The target is a transcriptional regulator, or possibly one domain of it: MIRQKILQQLLEWIECNLEHPISIEDIAQKSGYSRRNIQLLFRNFMHVPLGEYIRKRRLCRAAILVRLTAKSMLDIALSLHFDSQQSFSREFKKLFGCSPREYRHRDYWDLANIFPSF

The starting binder is a nanobody, numbered sequentially along its chain: QVQLVESGGGVVQPGRSLRLSCAASGFVILLYATGWYRQAPGKQRELVASISRGDGRTNYADSVKGRFTISRDNSKNTMYLQMNSLKPEDTAVYYCAKANPFRPGSADYWGQGTQVTVSS

Here is the predicted structure of the unmutated complex.
Amino acid sequence: MIRQKILQQLLEWIECNLEHPISIEDIAQKSGYSRRNIQLLFRNFMHVPLGEYIRKRRLCRAAILVRLTAKSMLDIALSLHFDSQQSFSREFKKLFGCSPREYRHRDYWDLANIFPSF
Amino acid sequence: QVQLVESGGGVVQPGRSLRLSCAASGFVILLYATGWYRQAPGKQRELVASISRGDGRTNYADSVKGRFTISRDNSKNTMYLQMNSLKPEDTAVYYCAKANPFRPGSADYWGQGTQVTVSS
């Protein structure tokens, strides 16, 4: 219960800070665990590495921005701390099966029927 | 092994209430968004209600807003759907679902469902 609550608070903090730099040091301080211990705890409960979780949540936030705004792919990639538009597009395609530009042109109803991830 | 088990369905008269339960195992319900879907005969499965993992924000389909309430008991790892003022159009199989945190709009696990029948 205490560890679950700490993780719940950490997940909420990550979600609110996806557009800001997030270091392992920040996460350790927020959780009250050492850098190593929070990574182990996170993997045990979430079944993915912490860094991978953050990267994929940033891609999910990007998908929303791609559908709901006119922001360029470069602006979206930079705001979510990807190294480049090129790496952003590659990672996005890996997760969603199509490029960000292709995703922007999909049927609008996809967004209206979203089961929330947060 | 992730499992979701619904219970609490039944046959009721219009205007009555039912409370559905969804017992979760293999994951911690507090750490994921979860929700209820329903499927009436000959219709597509539709989202009825959802609850976020963080602050517990809730969302409802317009057709049930004000009548249905989603909640969870994290100590029992269980989610509920309180269904008040039931109507014949609420007749459906109700499924609980766990969100995939990496596929927006997608559930990755479902229960087997519980039948709700509102007889006129």

All structures and effects on binding described here are computed predictions, not measurements.

## Candidate 1: L30S and Y32V

In the binder's CDR1, Leu30 rests against target Gln4 and Gln8, and Tyr32 against target Met46. In the prediction, replacing both appears to impair binding, so the starting sequence remains the working design. Ser30 only grazes Gln4, Val32 finds no lasting partner, and binder Gly105 loses its backbone hydrogen bond to target Phe115. Smaller side chains probably leave the target less well covered, though the pair does not show which matters.

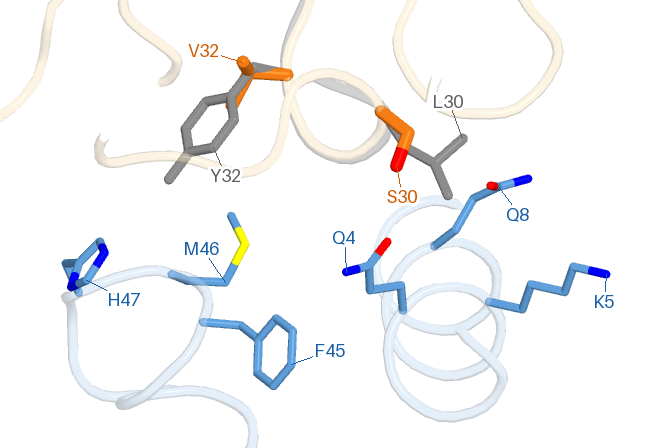
L30S and Y32V, with old side chains in gray, new ones in orange, and target residues including Gln4, Gln8 and Met46 in blue. The close-ups each come from a single predicted structure, whose polar contacts are dashed; the description keeps to bonds found in a majority of the models.

## Candidate 2: V28H and A33F

Binder Val28 lies against target Gln4 and Phe45, while Ala33 just reaches the target loop at Phe115 to Ser117. These two CDR1 enlargements weaken predicted binding and are dropped. His28 keeps both partners and hydrogen-bonds to Gln4, and Phe33 presses on Phe115 and Pro116. However, the Gly105 backbone bond disappears, as do contacts from binder Ser50 to Pro116 and binder Arg53 to target Phe118. The added bulk may displace the target loop.

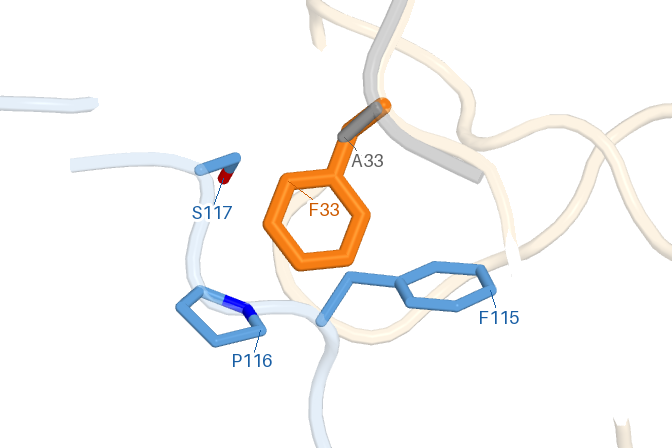
A33F beside target Phe115, Pro116 and Ser117.

## Candidate 3: V28T and R53H

Val28, the neighbour of Gln4 and Phe45, now changes together with Arg53 in CDR2. That arginine touches target Leu11 and Phe118, forms a salt bridge with Glu15, hydrogen-bonds to target Tyr53 and sits near the like charge of target Arg57. The variant shows no real change in computed affinity and is not kept. Thr28 retains only Gln4, and His53 only Leu11 and Phe118. The arginine's polar interactions may bring little net benefit.

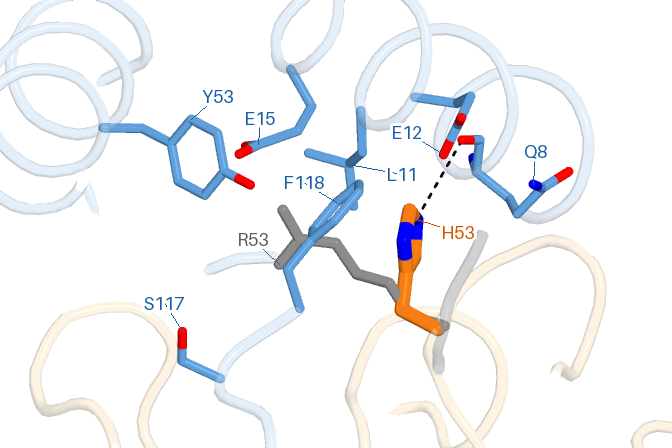
R53H among target Leu11, Glu15, Tyr53 and Phe118.

## Candidate 4: R53K

This replacement preserves the positive charge with which binder Arg53 engages target Glu15. Compared with the working design, R53K produces equivalent predicted binding, and arginine stays. Lys53 touches Leu11 and Phe118, bonds to Gln8 through its backbone and remains near target Arg57. The links to Glu15 and target Tyr53 are gone, again suggesting that they are dispensable.

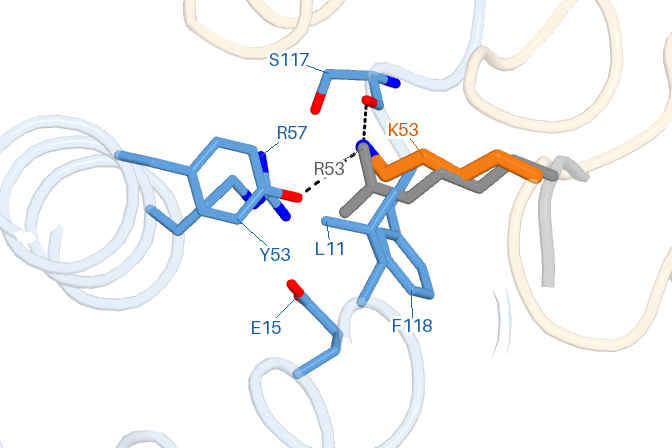
R53K near target Leu11, Glu15, Arg57 and Phe118.

## Candidate 5: S106R

Ser106 in the binder's CDR3 makes only glancing contact with target Phe115. Given S106R, the candidate is expected to equal the working design, which is left unchanged. Arg106 engages Phe115 no more than serine does. The side chain probably faces solvent, where extra length and charge matter little.

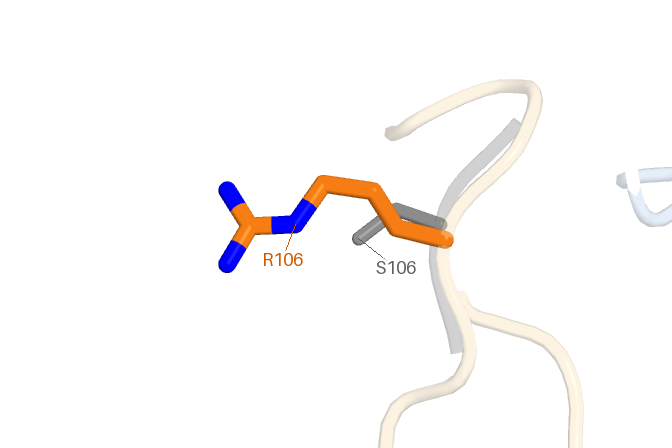
S106R, with no target residue close enough to be drawn.

## Candidate 6: L30T and G105Y

Binder Leu30 covers target Gln4 and Gln8, and Gly105 pairs its backbone with that of target Phe115. Together, L30T and G105Y appear to have no effect on modelled binding, and neither is retained. Thr30 hydrogen-bonds to Gln8, while Tyr105 keeps the backbone bond and lays its ring against target Ile64, Ile114, Phe115 and Pro116. Elsewhere in the binder, Tyr37 bonds to the backbone of target Asn113, but Leu47 leaves Phe115 and Phe102 leaves target Arg57. Gains and losses plausibly cancel.

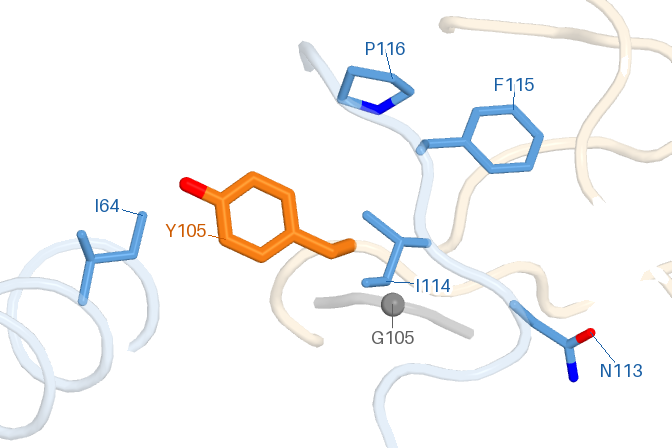
G105Y with target Ile64 and Asn113 to Pro116.

## Candidate 7: G105Y

Here binder Gly105, the backbone partner of Phe115, is replaced alone. Introducing the aromatic ring leaves predicted binding as it is, so glycine stays. Tyr105 preserves the hydrogen bond and reaches target Ile64, Trp109 and Ile114, but binder Phe102 parts from target Arg57, and binder Ala107 from Phe115. CDR3 seems to accommodate the ring at the expense of its existing contacts.

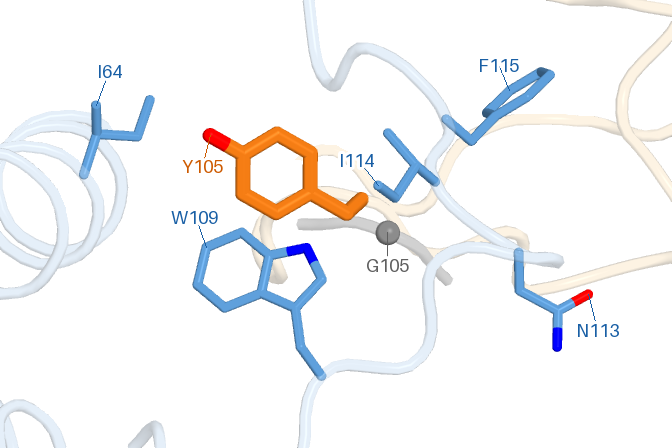
G105Y near target Ile64, Trp109, Ile114 and Phe115.

## Candidate 8: L30S

Binder Leu30, which lies across Gln4 and Gln8, becomes serine with Tyr32 left intact. Modelled against the target, the variant has about the same affinity and is not adopted. Ser30 hydrogen-bonds to Gln8 through both backbone and side chain, perhaps making up for the lost packing. Binder Arg53 also trades its bond to target Tyr53 for one to the Leu11 backbone. The loss in candidate 1 therefore points to Y32V, alone or in combination with L30S.

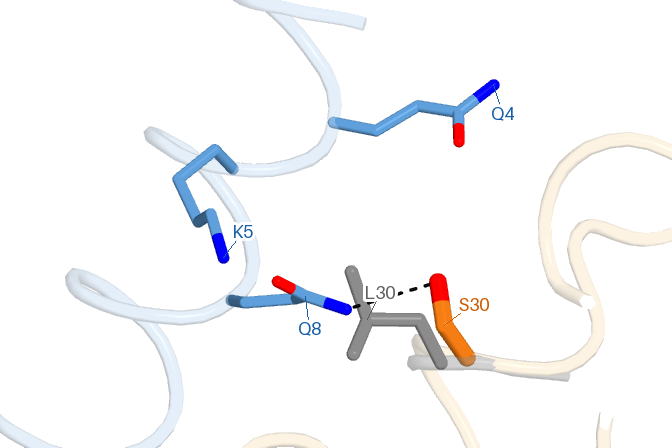
L30S beside target Gln4, Lys5 and Gln8.

## Candidate 9: P101E

The backbone of Pro101 in the binder's CDR3 hydrogen-bonds to target Arg57. Relative to the working design, P101E produces looser predicted binding and is discarded. Glu101 keeps that bond and touches target Phe118, but the link between Gly105 and Phe115 is lost. Proline restricts backbone rotation and may hold CDR3 in a shape that fits the target.

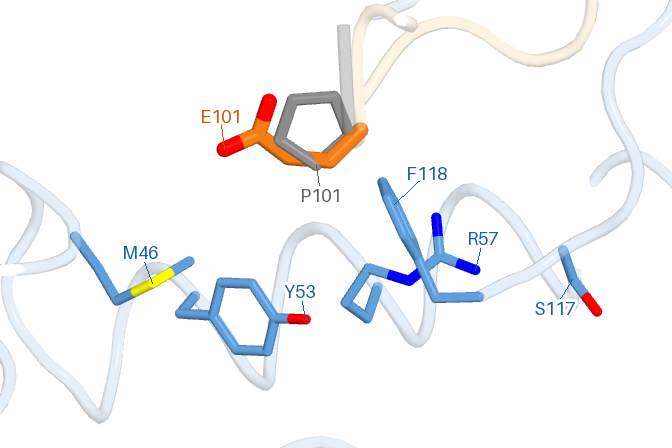
P101E among target Met46, Tyr53, Arg57 and Phe118.

## Candidate 10: L31W

Binder Leu31 nestles among the target's helical residues Leu7, Gln8, Leu11, Phe45 and Met46. With L31W, the candidate is expected to fall far short of the working design, and leucine stays. Trp31 keeps all those partners, adds Gln4 and hydrogen-bonds to Gln8, while binder Leu30 loses Gln4. The contacts alone do not explain so large a drop. A largely hydrophobic pocket suited to leucine may be too tight for an indole ring.

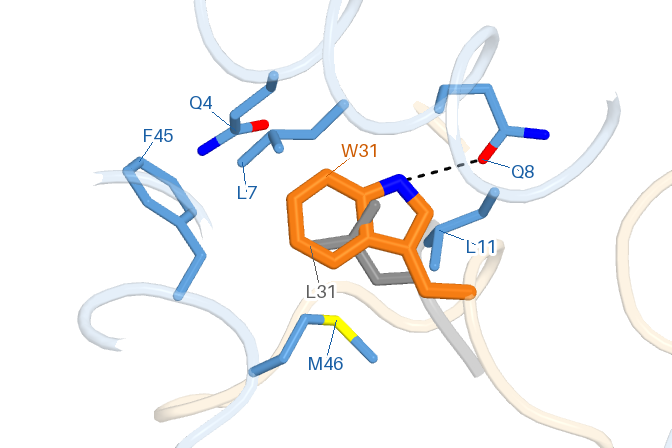
L31W surrounded by target Leu7, Gln8, Leu11, Phe45 and Met46.

## Candidate 11: G54T and F102H

Binder Gly54 bonds through its backbone to target Gln8, and Phe102 lies against target Tyr53, Lys56 and Arg57. The two replacements appear to impair predicted binding severely, and both are dropped. The candidate cannot be placed reliably on the target, so its contacts are unknown. Threonine may strain a turn that needs glycine, or the more polar histidine may be a poor substitute for phenylalanine. These effects cannot be separated here.

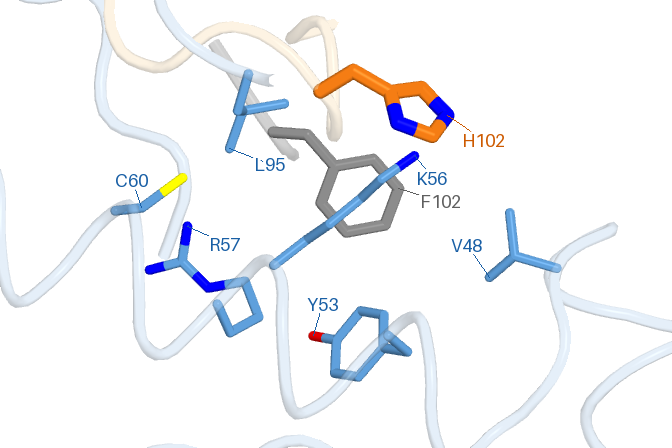
F102H laid onto the earlier design's pose, near target Tyr53, Lys56 and Arg57.

## Candidate 12: R53S

Binder Arg53 spans target Leu11, Glu15, Tyr53 and Phe118, close to target Arg57. Shortening it to serine strengthens predicted binding, and this candidate becomes the working design. Ser53 merely brushes Gln8 and Phe118, while the binder's own Arg57 gains a salt bridge with target Glu12. Relief of charge repulsion may help, but histidine also removes that repulsion in candidate 3 without a gain. Small size may therefore be what lets CDR2 settle more favourably.

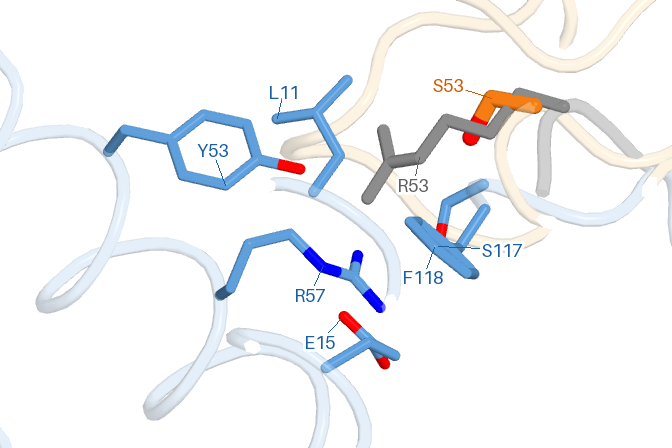
R53S near target Leu11, Glu15, Tyr53, Arg57 and Phe118.

## Candidate 13: P101H

Binder Pro101, the backbone partner of target Arg57, now becomes histidine. The computed result is a large loss in affinity, so proline is retained. His101 keeps the bond and meets target Met46 and Tyr53. Other binder residues come away, however: Leu31 from Phe45, Tyr32 from Met46 and Gly54 from Gln8. Taken with P101E, this suggests that the position needs proline's compactness and rigidity.

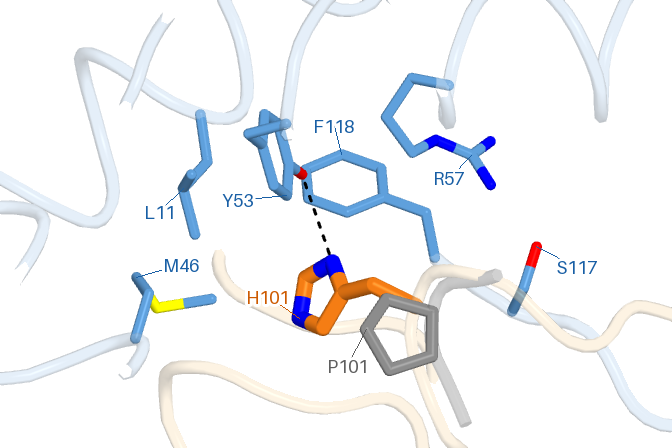
P101H among target Leu11, Met46, Tyr53 and Arg57.

## Candidate 14: R57L

Arg57 in the binder's CDR2 forms the recently gained salt bridge with target Glu12. Set against the working design, R57L gives equivalent modelled binding and is not carried forward. Leu57 has no persistent contact with the target, while binder Ser50 picks up Phe115. The salt bridge thus seems unlikely to be the main source of the benefit from R53S.

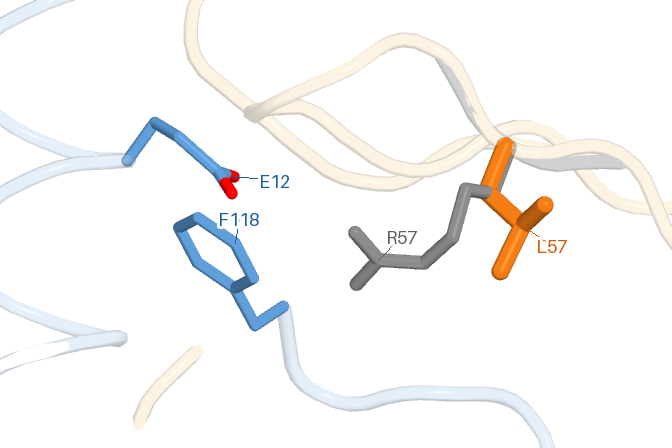
Binder R57L with target Glu12 and Phe118.

## Candidate 15: Y32F and A107V

Binder Tyr32 leans on target Met46, and Ala107 on target Phe115. Given Y32F and A107V, the candidate is expected to surpass the working design, and it takes over that role. Both new residues keep the same partners. Nearby, binder Ser50 gains Phe115, Arg103 reaches target Leu95, Pro104 shifts from target Phe96 to Ser117, and Ala99 leaves Ser117. Greater hydrophobicity plausibly suits the methionine and phenylalanine partners, but neither replacement can be credited alone.

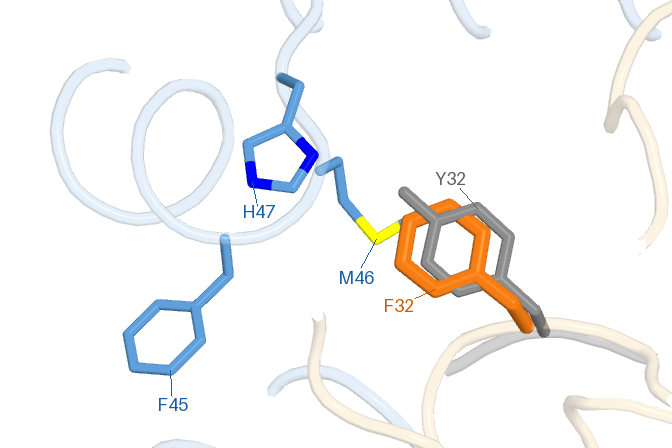
Y32F beside target Phe45, Met46 and His47.

## Candidate 16: D55G and N100D

Binder Asp55 sits near another negative charge, target Glu12, and binder Asn100 scarcely reaches target Ser117. D55G with N100D appears to improve predicted binding, and both enter the working design. Gly55 makes no stable target contact, and Asp100 remains at the fringe of Ser117. Binder Ser53 now rests on Phe118 and bonds to Gln8 through backbone and side chain, as Gly54 releases Gln8. Less repulsion and a more flexible CDR2 could explain the gain, although N100D may also contribute.

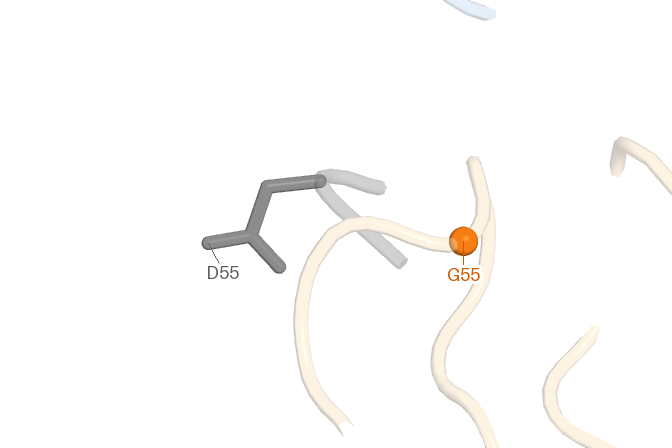
D55G, with the old binder laid onto the new pose and no target residue close enough to be drawn.

## Candidate 17: F102S

The ring of binder Phe102 now lies among target Val48, Tyr53, Lys56 and Arg57. Exchanging it for a small polar side chain greatly weakens predicted binding, and the replacement is dropped. No dependable bound arrangement emerges. The ring is probably an anchor, covering nonpolar surface that includes the hydrocarbon stems of lysine and arginine. F102H could likewise account for candidate 11, though G54T is never tested alone.

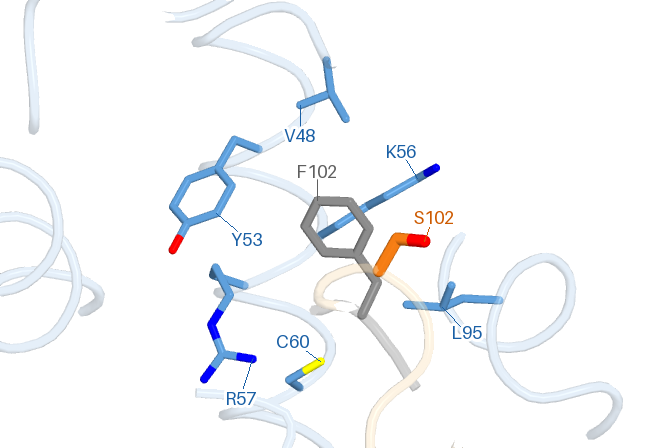
F102S laid onto the earlier design's pose, near target Val48, Tyr53, Lys56 and Arg57.

## The resulting design

Candidate 16 is the best overall, carrying Y32F, R53S, D55G, N100D and A107V. Its predicted binding is far better than that of the starting nanobody, and its interface is modelled with confidence.

Its sequence is: QVQLVESGGGVVQPGRSLRLSCAASGFVILLFATGWYRQAPGKQRELVASISSGGGRTNYADSVKGRFTISRDNSKNTMYLQMNSLKPEDTAVYYCAKADPFRPGSVDYWGQGTQVTVSS

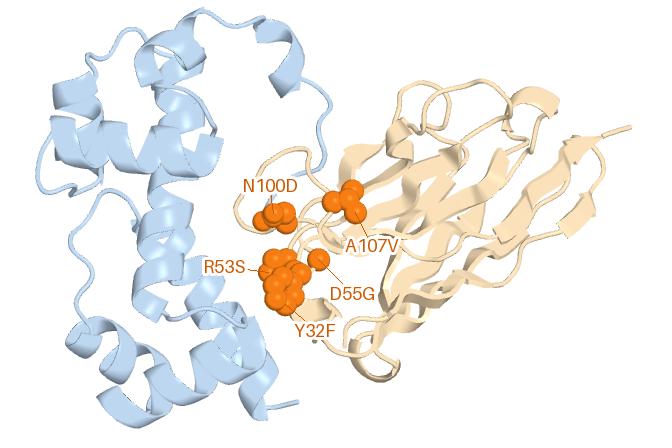
The whole final complex, with the target in pale blue, the binder in pale orange and side chains that differ from the start as orange spheres.

## What the target asks of a binder

The predictions favor hydrophobic side chains of closely matched size. Binder Leu31 fills the pocket around target Leu7, Leu11, Phe45 and Met46, with an aromatic residue at position 32 beside it. Binder Phe102 covers target Val48, Tyr53, Lys56 and Arg57, probably positioned by Pro101. Target Phe115 is enclosed by binder Tyr37, Leu47, Ser50, Ala97, Ala99 and Val107, and its backbone pairs with that of binder Gly105.

In CDR2, they favor small, uncharged residues: serine at 53 and, tested only alongside Asp100, glycine at 55 in place of an acid near target Glu12. Binder positions 30, 57, 105 and 106 tolerate the single replacements tried, and the salt bridges to target Glu12 and Glu15 seem optional.

They disfavor enlarging Leu31 to tryptophan, replacing Pro101 or Phe102, enlarging positions 28 and 33 together, and shrinking 30 and 32 together. On this surface, extra contacts from a bulky side chain bring no predicted gain when they displace contacts already in place.